# Fitting a nanobody to a bacterial ester cyclase

The target was an ester cyclase from Spirosoma validum, or possibly one domain of it.

Target sequence: MSLEENKQFMNSFIEEVINKKNLAAADKLVAEDFIEHLPFPGQGPGREGLKFALNSMFIGFPDMNWTVHEQIAEGERVVTRFSWTGTHQGDFMGIPATNKRVDVWGVVIDVVRDNLFSESRIIMDTIGLLQQVGVMA

Its site comprised the loop segments F40–G42, F92–P96 and G134–A137, the strand residues I123 and M124, and a helix bearing T126, I127, L129 and L130.

Starting nanobody: QVQLVESGGGLVQAGGSLRLSCAASGSTFLIFRMGWYRQAPGKERELVAAILIGTGTTYYADSVKGRFTISRDNAKNTVYLQMNSLKPEDTAVYYCAAITVERFSEYWGQGTQVTVSS

The predicted pose of the binder on its target:
Amino acid sequence: MSLEENKQFMNSFIEEVINKKNLAAADKLVAEDFIEHLPFPGQGPGREGLKFALNSMFIGFPDMNWTVHEQIAEGERVVTRFSWTGTHQGDFMGIPATNKRVDVWGVVIDVVRDNLFSESRIIMDTIGLLQQVGVMA
Amino acid sequence: QVQLVESGGGLVQAGGSLRLSCAASGSTFLIFRMGWYRQAPGKERELVAAILIGTGTTYYADSVKGRFTISRDNAKNTVYLQMNSLKPEDTAVYYCAAITVERFSEYWGQGTQVTVSS
């Protein structure tokens, strides 16, 4: 796929799987042997590990919504600068719902290989997240 | 880089008590949550109790509420699990875990065996 097609592929994943809360769509978009290089706590290997991590986020923040701000592509890699918003309405990492809204920025480096989401290396402002839910100063 | 060392496991009669300790060392200033997990033979590892370092807020699995208490020594990077009214189903390897703020990285201790005889 072209560099622009790789960007659009990742935008489609964000919209269909994350923003629409459709974990089943990951079965067609994500490689079975998917690798998250910076796994979320409790995230197991592969596509099923990614689905577990996303579901955990959706339990904590059922209205989670990702916005793409910019993308850079080279080779098989797409770098996305994003932010997500949500309301802390469920359990998140053992923290009971606080009903606080959050706006969390992040950057992710994804690999698109063989028309599948194959690898990820994600970082987000976790200090800001914890401050906004009120469990850290 | 965080290292965790558990102690306090052992054999105890049903109805008895045991106190587990977990000492953290290394980059401990990054830790926002410490907790205890347990894994019984043939079972998956499960969260037992956790404490948020900044607020002291505690969380418990339903199966241990009212019997177990997690606490922290404010002067040390050590958490404790006081286990009262122990039952044979509490038999497991108990693992200390710490989560750091930067990327929610998880660090684990080596585990300590708790055996509750009927």
């Amino acid at each position: 796929m072209s560099l622009e097609e790789n960007k659009q592929f990742m935008n489609s994943f964000i919209e269909e799987v994350i923003n629409k809360k459709n974990l089943a769509a990951a079965d067609k978009l994500v490689a079975e042997d998917f690798i998250e290089h910076l796994p979320f706590p409790g995230q197991g290997p592969g596509r099923e590990g990614l689905k577990f991590a996303l579901n955990s986020m959706f339990i904590g923040f059922p209205d989670m919504n990702w916005t793409v701000h910019e993308q850079i592509a080279e080779g098989e890699r797409v770098v996305t600068r994003f932010s997500w918003t949500g309301t802390h309405q469920g359990d998140f990492m053992g923290i009971p719902a606080t009903n606080k809204r959050v706006d969390v920025w992040g950057v992710v480096i994804d690999v698109v290989r063989d028309n599948l989401f194959s690898e990820s290396r994600i970082i987000m402002d976790t200090i800001g997240l914890l401050q906004q839910v009120g469990v850290m100063a | 880089q965080v290292q965790l060392v558990e102690s306090g496991g052992g054999l105890v009669q049903a109805g008895g008590s045991l106190r587990l300790s977990c000492a953290a060392s290394g980059s401990t200033f990054l830790i926002f949550r410490m907790g205890w997990y347990r894994q019984a033979p043939g079972k998956e590892r499960e969260l037992v109790a956790a404490i948020l370092i900044g607020t002291g807020t505690t969380y418990y699995a339903d199966s241990v509420k009212g019997r177990f208490t997690i606490s922290r020594d404010n002067a040390k990077n050590t958490v404790y699990l006081q286990m009262n009214s122990l039952k044979p189903e509490d038999t497991a390897v108990y693992y200390c875990a710490a989560i750091t703020v930067e990327r929610f990285s998880e660090y684990w201790g080596q585990g300590t065996q708790v055996t509750v005889s009927s």

Numbering runs sequentially along each chain, not by an antibody scheme. All structures and changes in binding described here were predicted, not measured. The starting nanobody could not be placed reliably on the target, and each candidate was built from the best design so far and compared with it.

## The aromatic end of CDR3

The first candidate, F104T, ranked lower than the start. Neither had a dependable pose, so contacts could not explain the difference.

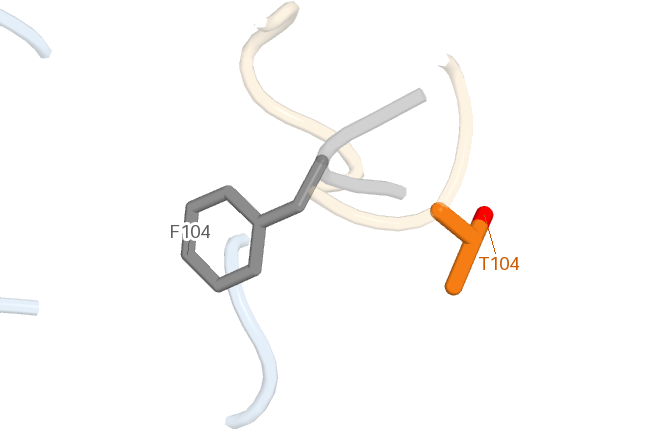
F104T, with the old binder overlaid on the new pose (old side chain gray, new orange; target residues, blue in the close-ups, are too distant to appear here). Only one of the repeated predictions is pictured each time, with dashes for its possible hydrogen bonds; some don't hold up in repeat predictions, and the text doesn't count them.

With R103F, predicted affinity increased greatly, and this became the best design so far. A well-defined complex emerged, with F103 against the target's I123 and its backbone hydrogen-bonded to the target's T126. A hydrophobic side chain probably suited this spot better than a charged arginine.

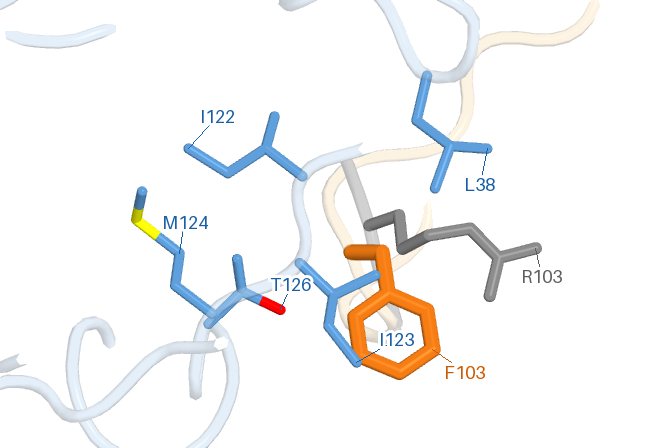
R103F beside target residues I123, M124 and T126.

F104M was predicted to destabilize the complex severely. The binder's F104 had nestled among the target's P41, F92, M93, T126, L129 and L130; with methionine, the pose became uncertain. A flexible chain apparently could not replace a broad, rigid ring.

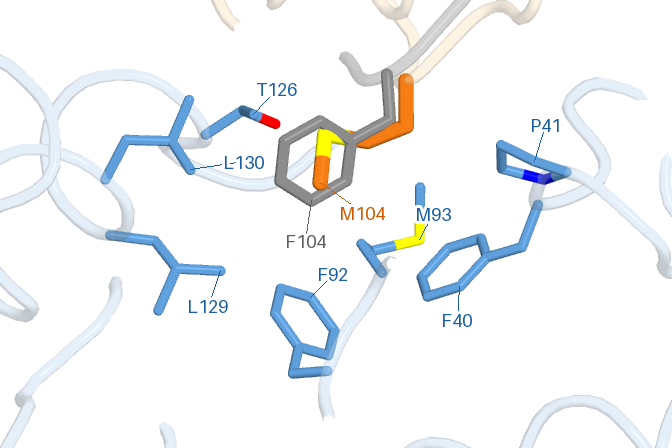
F104M with target residues F40, P41, F92, M93, T126, L129 and L130.

## Around the target's M93 and I95

R33G, in CDR1, ranked far lower. The arginine had hydrogen-bonded to the backbone of the target's M93. Glycine has no side chain to do so, and no reliable pose remained.

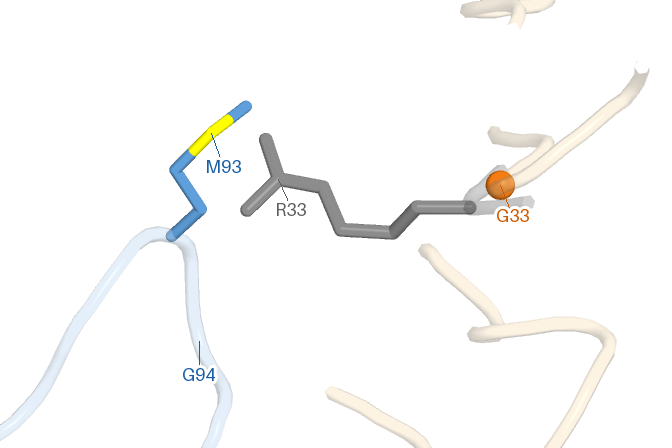
R33G near target residues M93 and G94.

Predicted affinity fell sharply with F104L. The ring's contacts, including those with the target's F92 and M93, gave way to an unresolved pose. Leucine is hydrophobic too, which suggested that size and shape also mattered here.

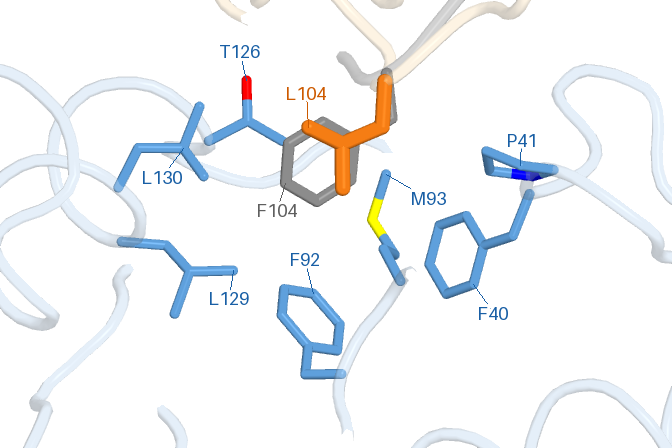
F104L among target residues F40, P41, F92, M93, T126, L129 and L130.

The CDR2 substitution L52D was predicted to be strongly destabilizing. Leucine had rested against the target's I95, whereas the aspartate candidate could not be placed with confidence. Setting a charge against a nonpolar surface likely cost hydration without offering a compensating partner.

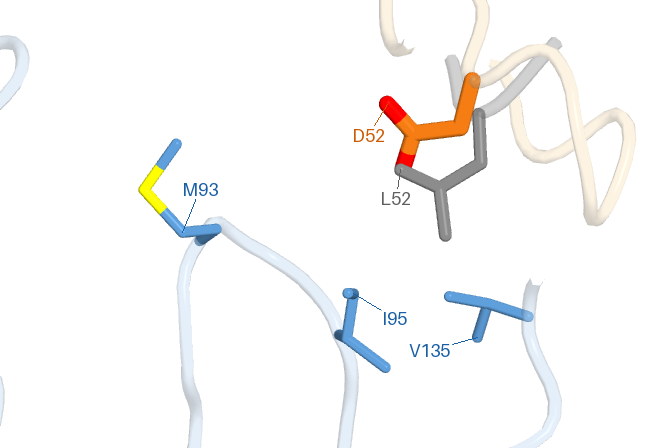
L52D near target residues M93, I95 and V135.

## CDR3 along the target's helix

V101G increased predicted affinity and was carried forward. Valine had contacted the target's I127, L130 and M136. Glycine gave up that packing but kept the backbone hydrogen bond to T126 and added a main-chain bond with I127. The binder's F32 also reached the target's M136, and its T57 met the target's P96. Removing bulk may have let the surfaces settle closer together.

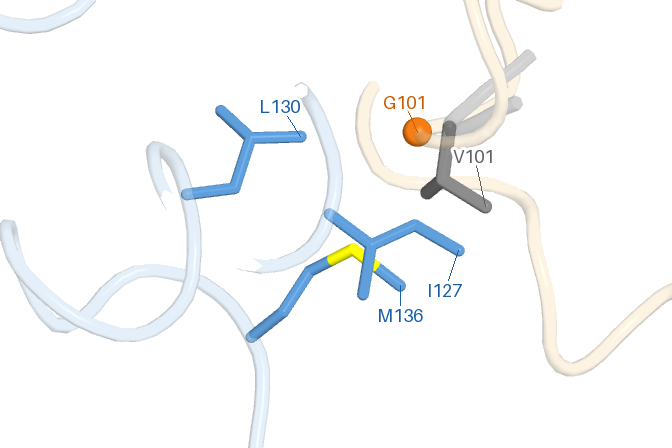
V101G beside target residues I127, L130 and M136.

F104L, now on the G101 background, ranked lower. This time the pose held: leucine retained the target's F40, P41, M93 and T126 but lost F92, L129 and L130, suggesting an incompletely filled pocket. The binder's E102 gained a backbone hydrogen bond to the target's T126, while its T57 left P96.

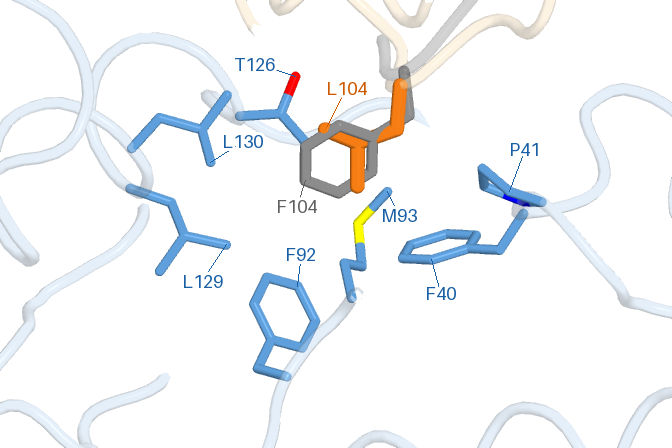
F104L in the G101 design, with target residues F40, P41, F92, M93, T126, L129 and L130.

G101Y caused a large decrease in predicted affinity. Tyrosine kept the bond to the target's T126 and touched L130 and M136, but the main-chain bond with I127 vanished. The binder's F32, L52 and T57 lost the target's M136, I95 and P96, respectively, as though the ring propped the interface open.

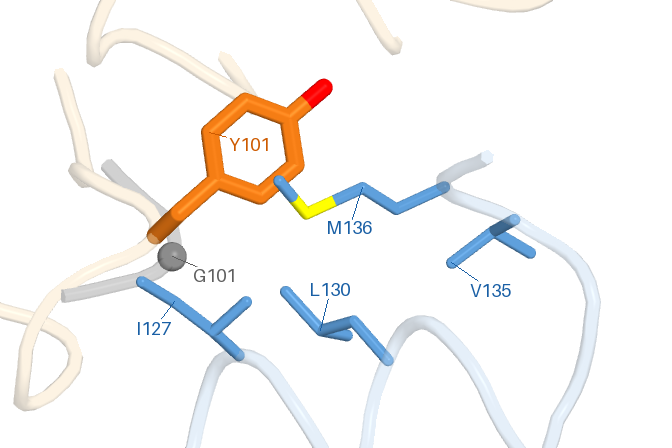
G101Y with target residues I127, L130, V135 and M136.

E102T left predicted affinity essentially unchanged and was not kept. Threonine lay against the target's I127 just as glutamate had, so the negative charge seemed dispensable.

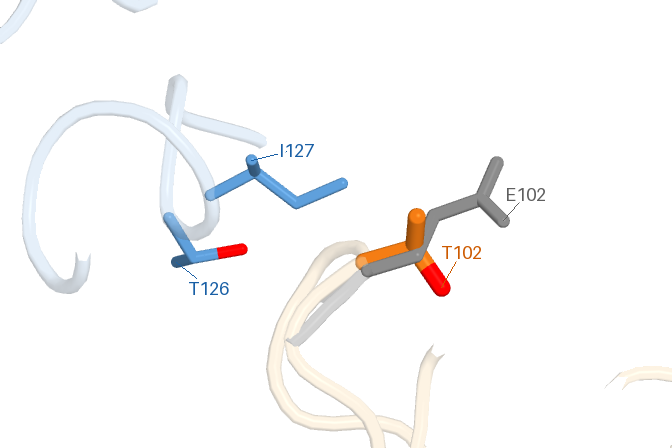
E102T next to target residues T126 and I127.

G101A ranked about level, and glycine stayed. Alanine preserved the bond to the target's T126 and touched M136, while the I127 bond and the binder's F32 contact with M136 disappeared. Smallness therefore seemed more important at position 101 than the I127 bond itself.

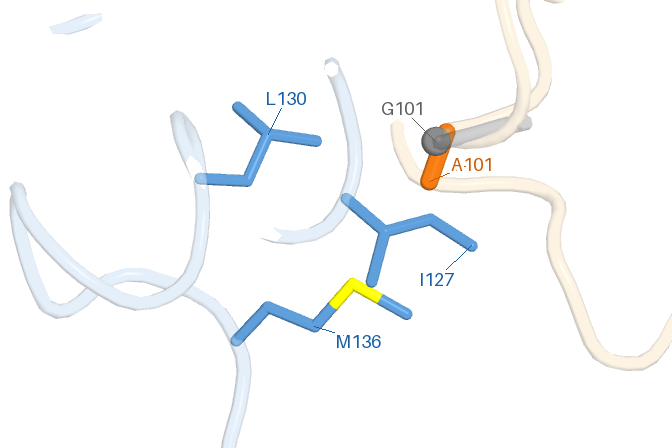
G101A beside target residues I127, L130 and M136.

## The target's loops, facing CDR1 and CDR2

G54L was predicted to stabilize the complex and became the best design so far. Glycine had only grazed the target's V135, whereas leucine packed against both V135 and M136, probably covering hydrophobic surface that had been left exposed.

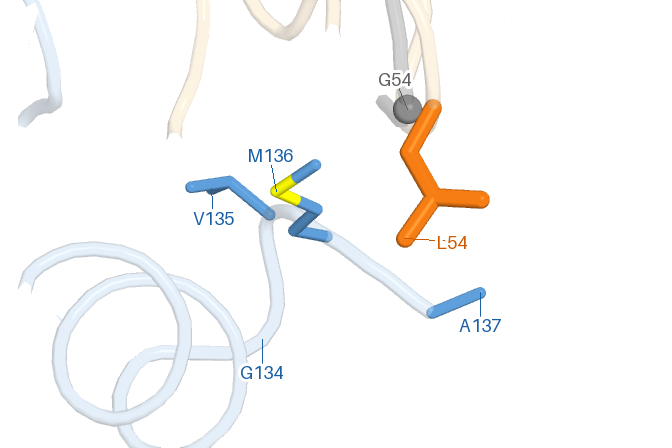
G54L with target residues G134, V135, M136 and A137.

A candidate combining L52D and G101D ranked far lower. L52's contact with the target's I95 and G101's bonds to T126 and I127 gave way to an uncertain pose. L52D had been damaging alone, so the effect of G101D could not be separated out.

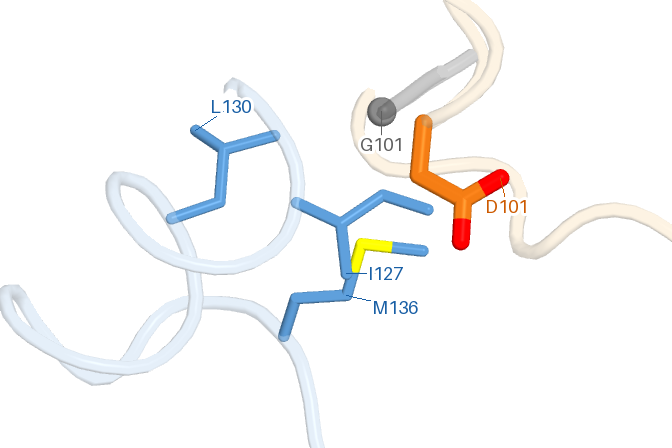
G101D near target residues I127, L130 and M136, with the variant overlaid on the earlier design's pose.

Predicted affinity decreased with R33L. Leucine merely brushed the target's M93 and could not replace arginine's hydrogen bond; the binder's F32 and T57 also lost the target's I95 and P96. Taken with R33G, this pointed to a need for a long hydrogen-bond donor.

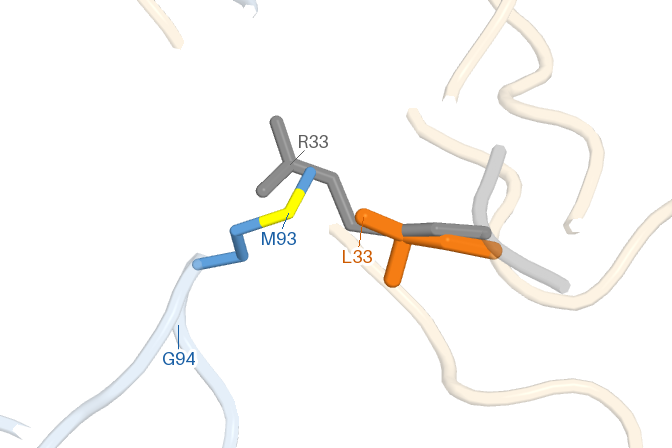
R33L near target residues M93 and G94.

## The flanks of the CDR3 contact

Together, E102D and S105R increased predicted affinity, and both were retained. Position 102 only skimmed the target's T126 and I127 before and after, and position 105 had no persistent target contact in either form. The contacts did not explain the gain, and neither substitution could be credited alone.

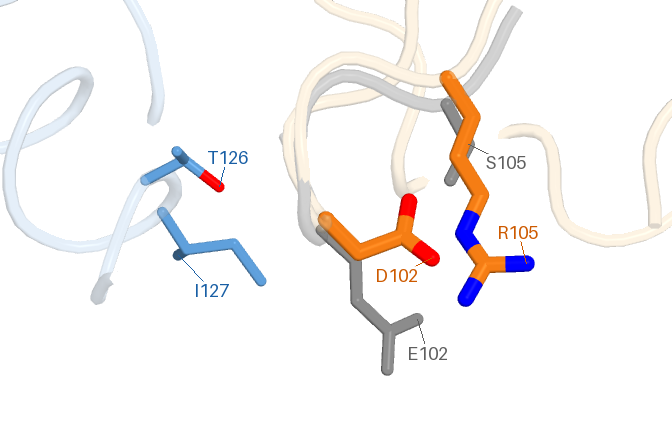
E102D and S105R, with target residues T126 and I127.

F103L made no appreciable difference to the ranking, so phenylalanine remained. Leucine preserved the packing on the target's I123 and the backbone bond to T126, though the binder's E106 lost the target's P41. Position 103 appeared to need hydrophobicity but not necessarily a ring.

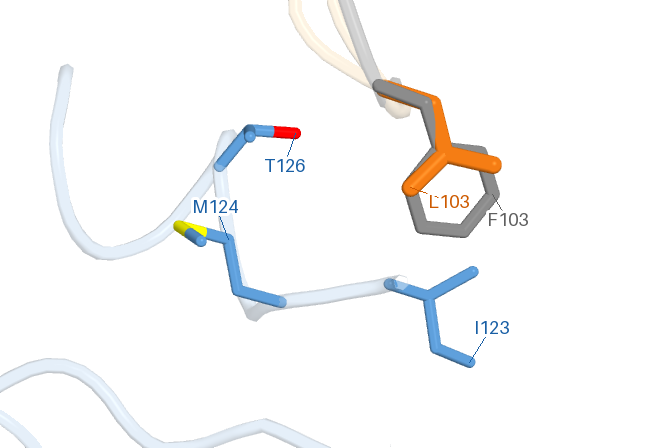
F103L beside target residues I123, M124 and T126.

F32W, in CDR1, was predicted to be about neutral and was not adopted. Tryptophan met the same target residues as phenylalanine, M93, I95 and L130, while the binder's I99 lost the target's M93. The larger ring seemed to fit without adding anything.

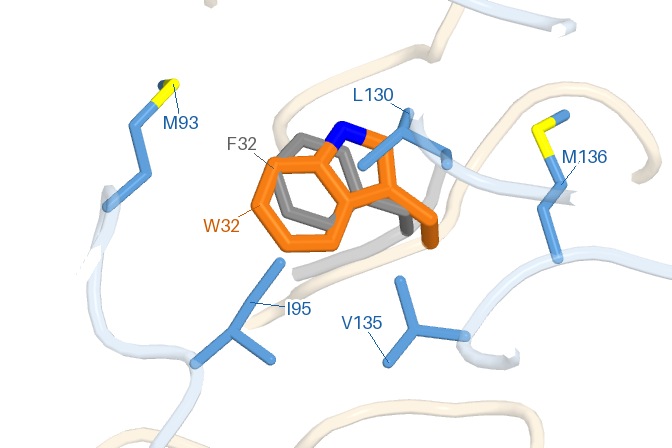
F32W among target residues M93, I95, L130, V135 and M136.

## What this target wants

The best design overall carried G54L, V101G, E102D, R103F and S105R. It ranked far higher than the start, and its interface was predicted with confidence.

Final sequence: QVQLVESGGGLVQAGGSLRLSCAASGSTFLIFRMGWYRQAPGKERELVAAILILTGTTYYADSVKGRFTISRDNAKNTVYLQMNSLKPEDTAVYYCAAITGDFFREYWGQGTQVTVSS

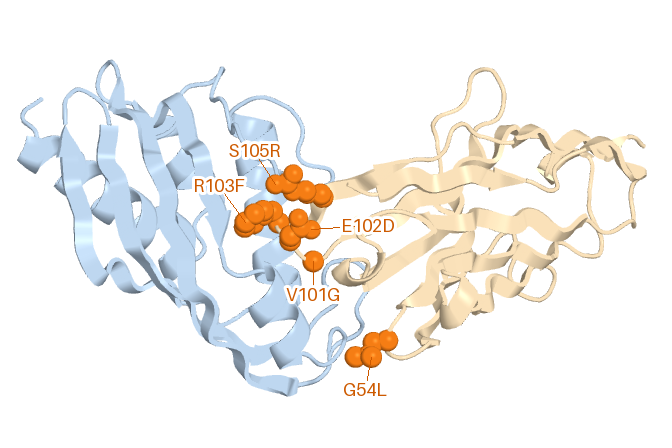
The final complex, with the target pale blue, the binder pale orange and side chains that differ from the start as orange spheres.

The predictions favored a largely hydrophobic interface centred on CDR3. Binder position 104 needed phenylalanine, among the residues tried, to fill the pocket formed by the target's F40, P41, F92, M93, T126, L129 and L130. Position 103 accepted phenylalanine or leucine against the target's I123, and position 101 did best with glycine or alanine, its backbone bonded to the target's T126.

Around this core, the predictions favored the binder's R33 bonding to the target's M93 backbone, leucine at 52 against I95, and leucine at 54 against V135 and M136. Either phenylalanine or tryptophan served at binder position 32. The binder's T57, I99 and E106 added contacts with the target's P96, M93 and P41 but were never varied, and D102 and R105 were favored only as a pair.

The changes to avoid, by these predictions, were trading away the ring at 104, adding bulk at 101, removing the donor at 33, and putting aspartate at 52 or arginine at 103, where the target presented nonpolar surface.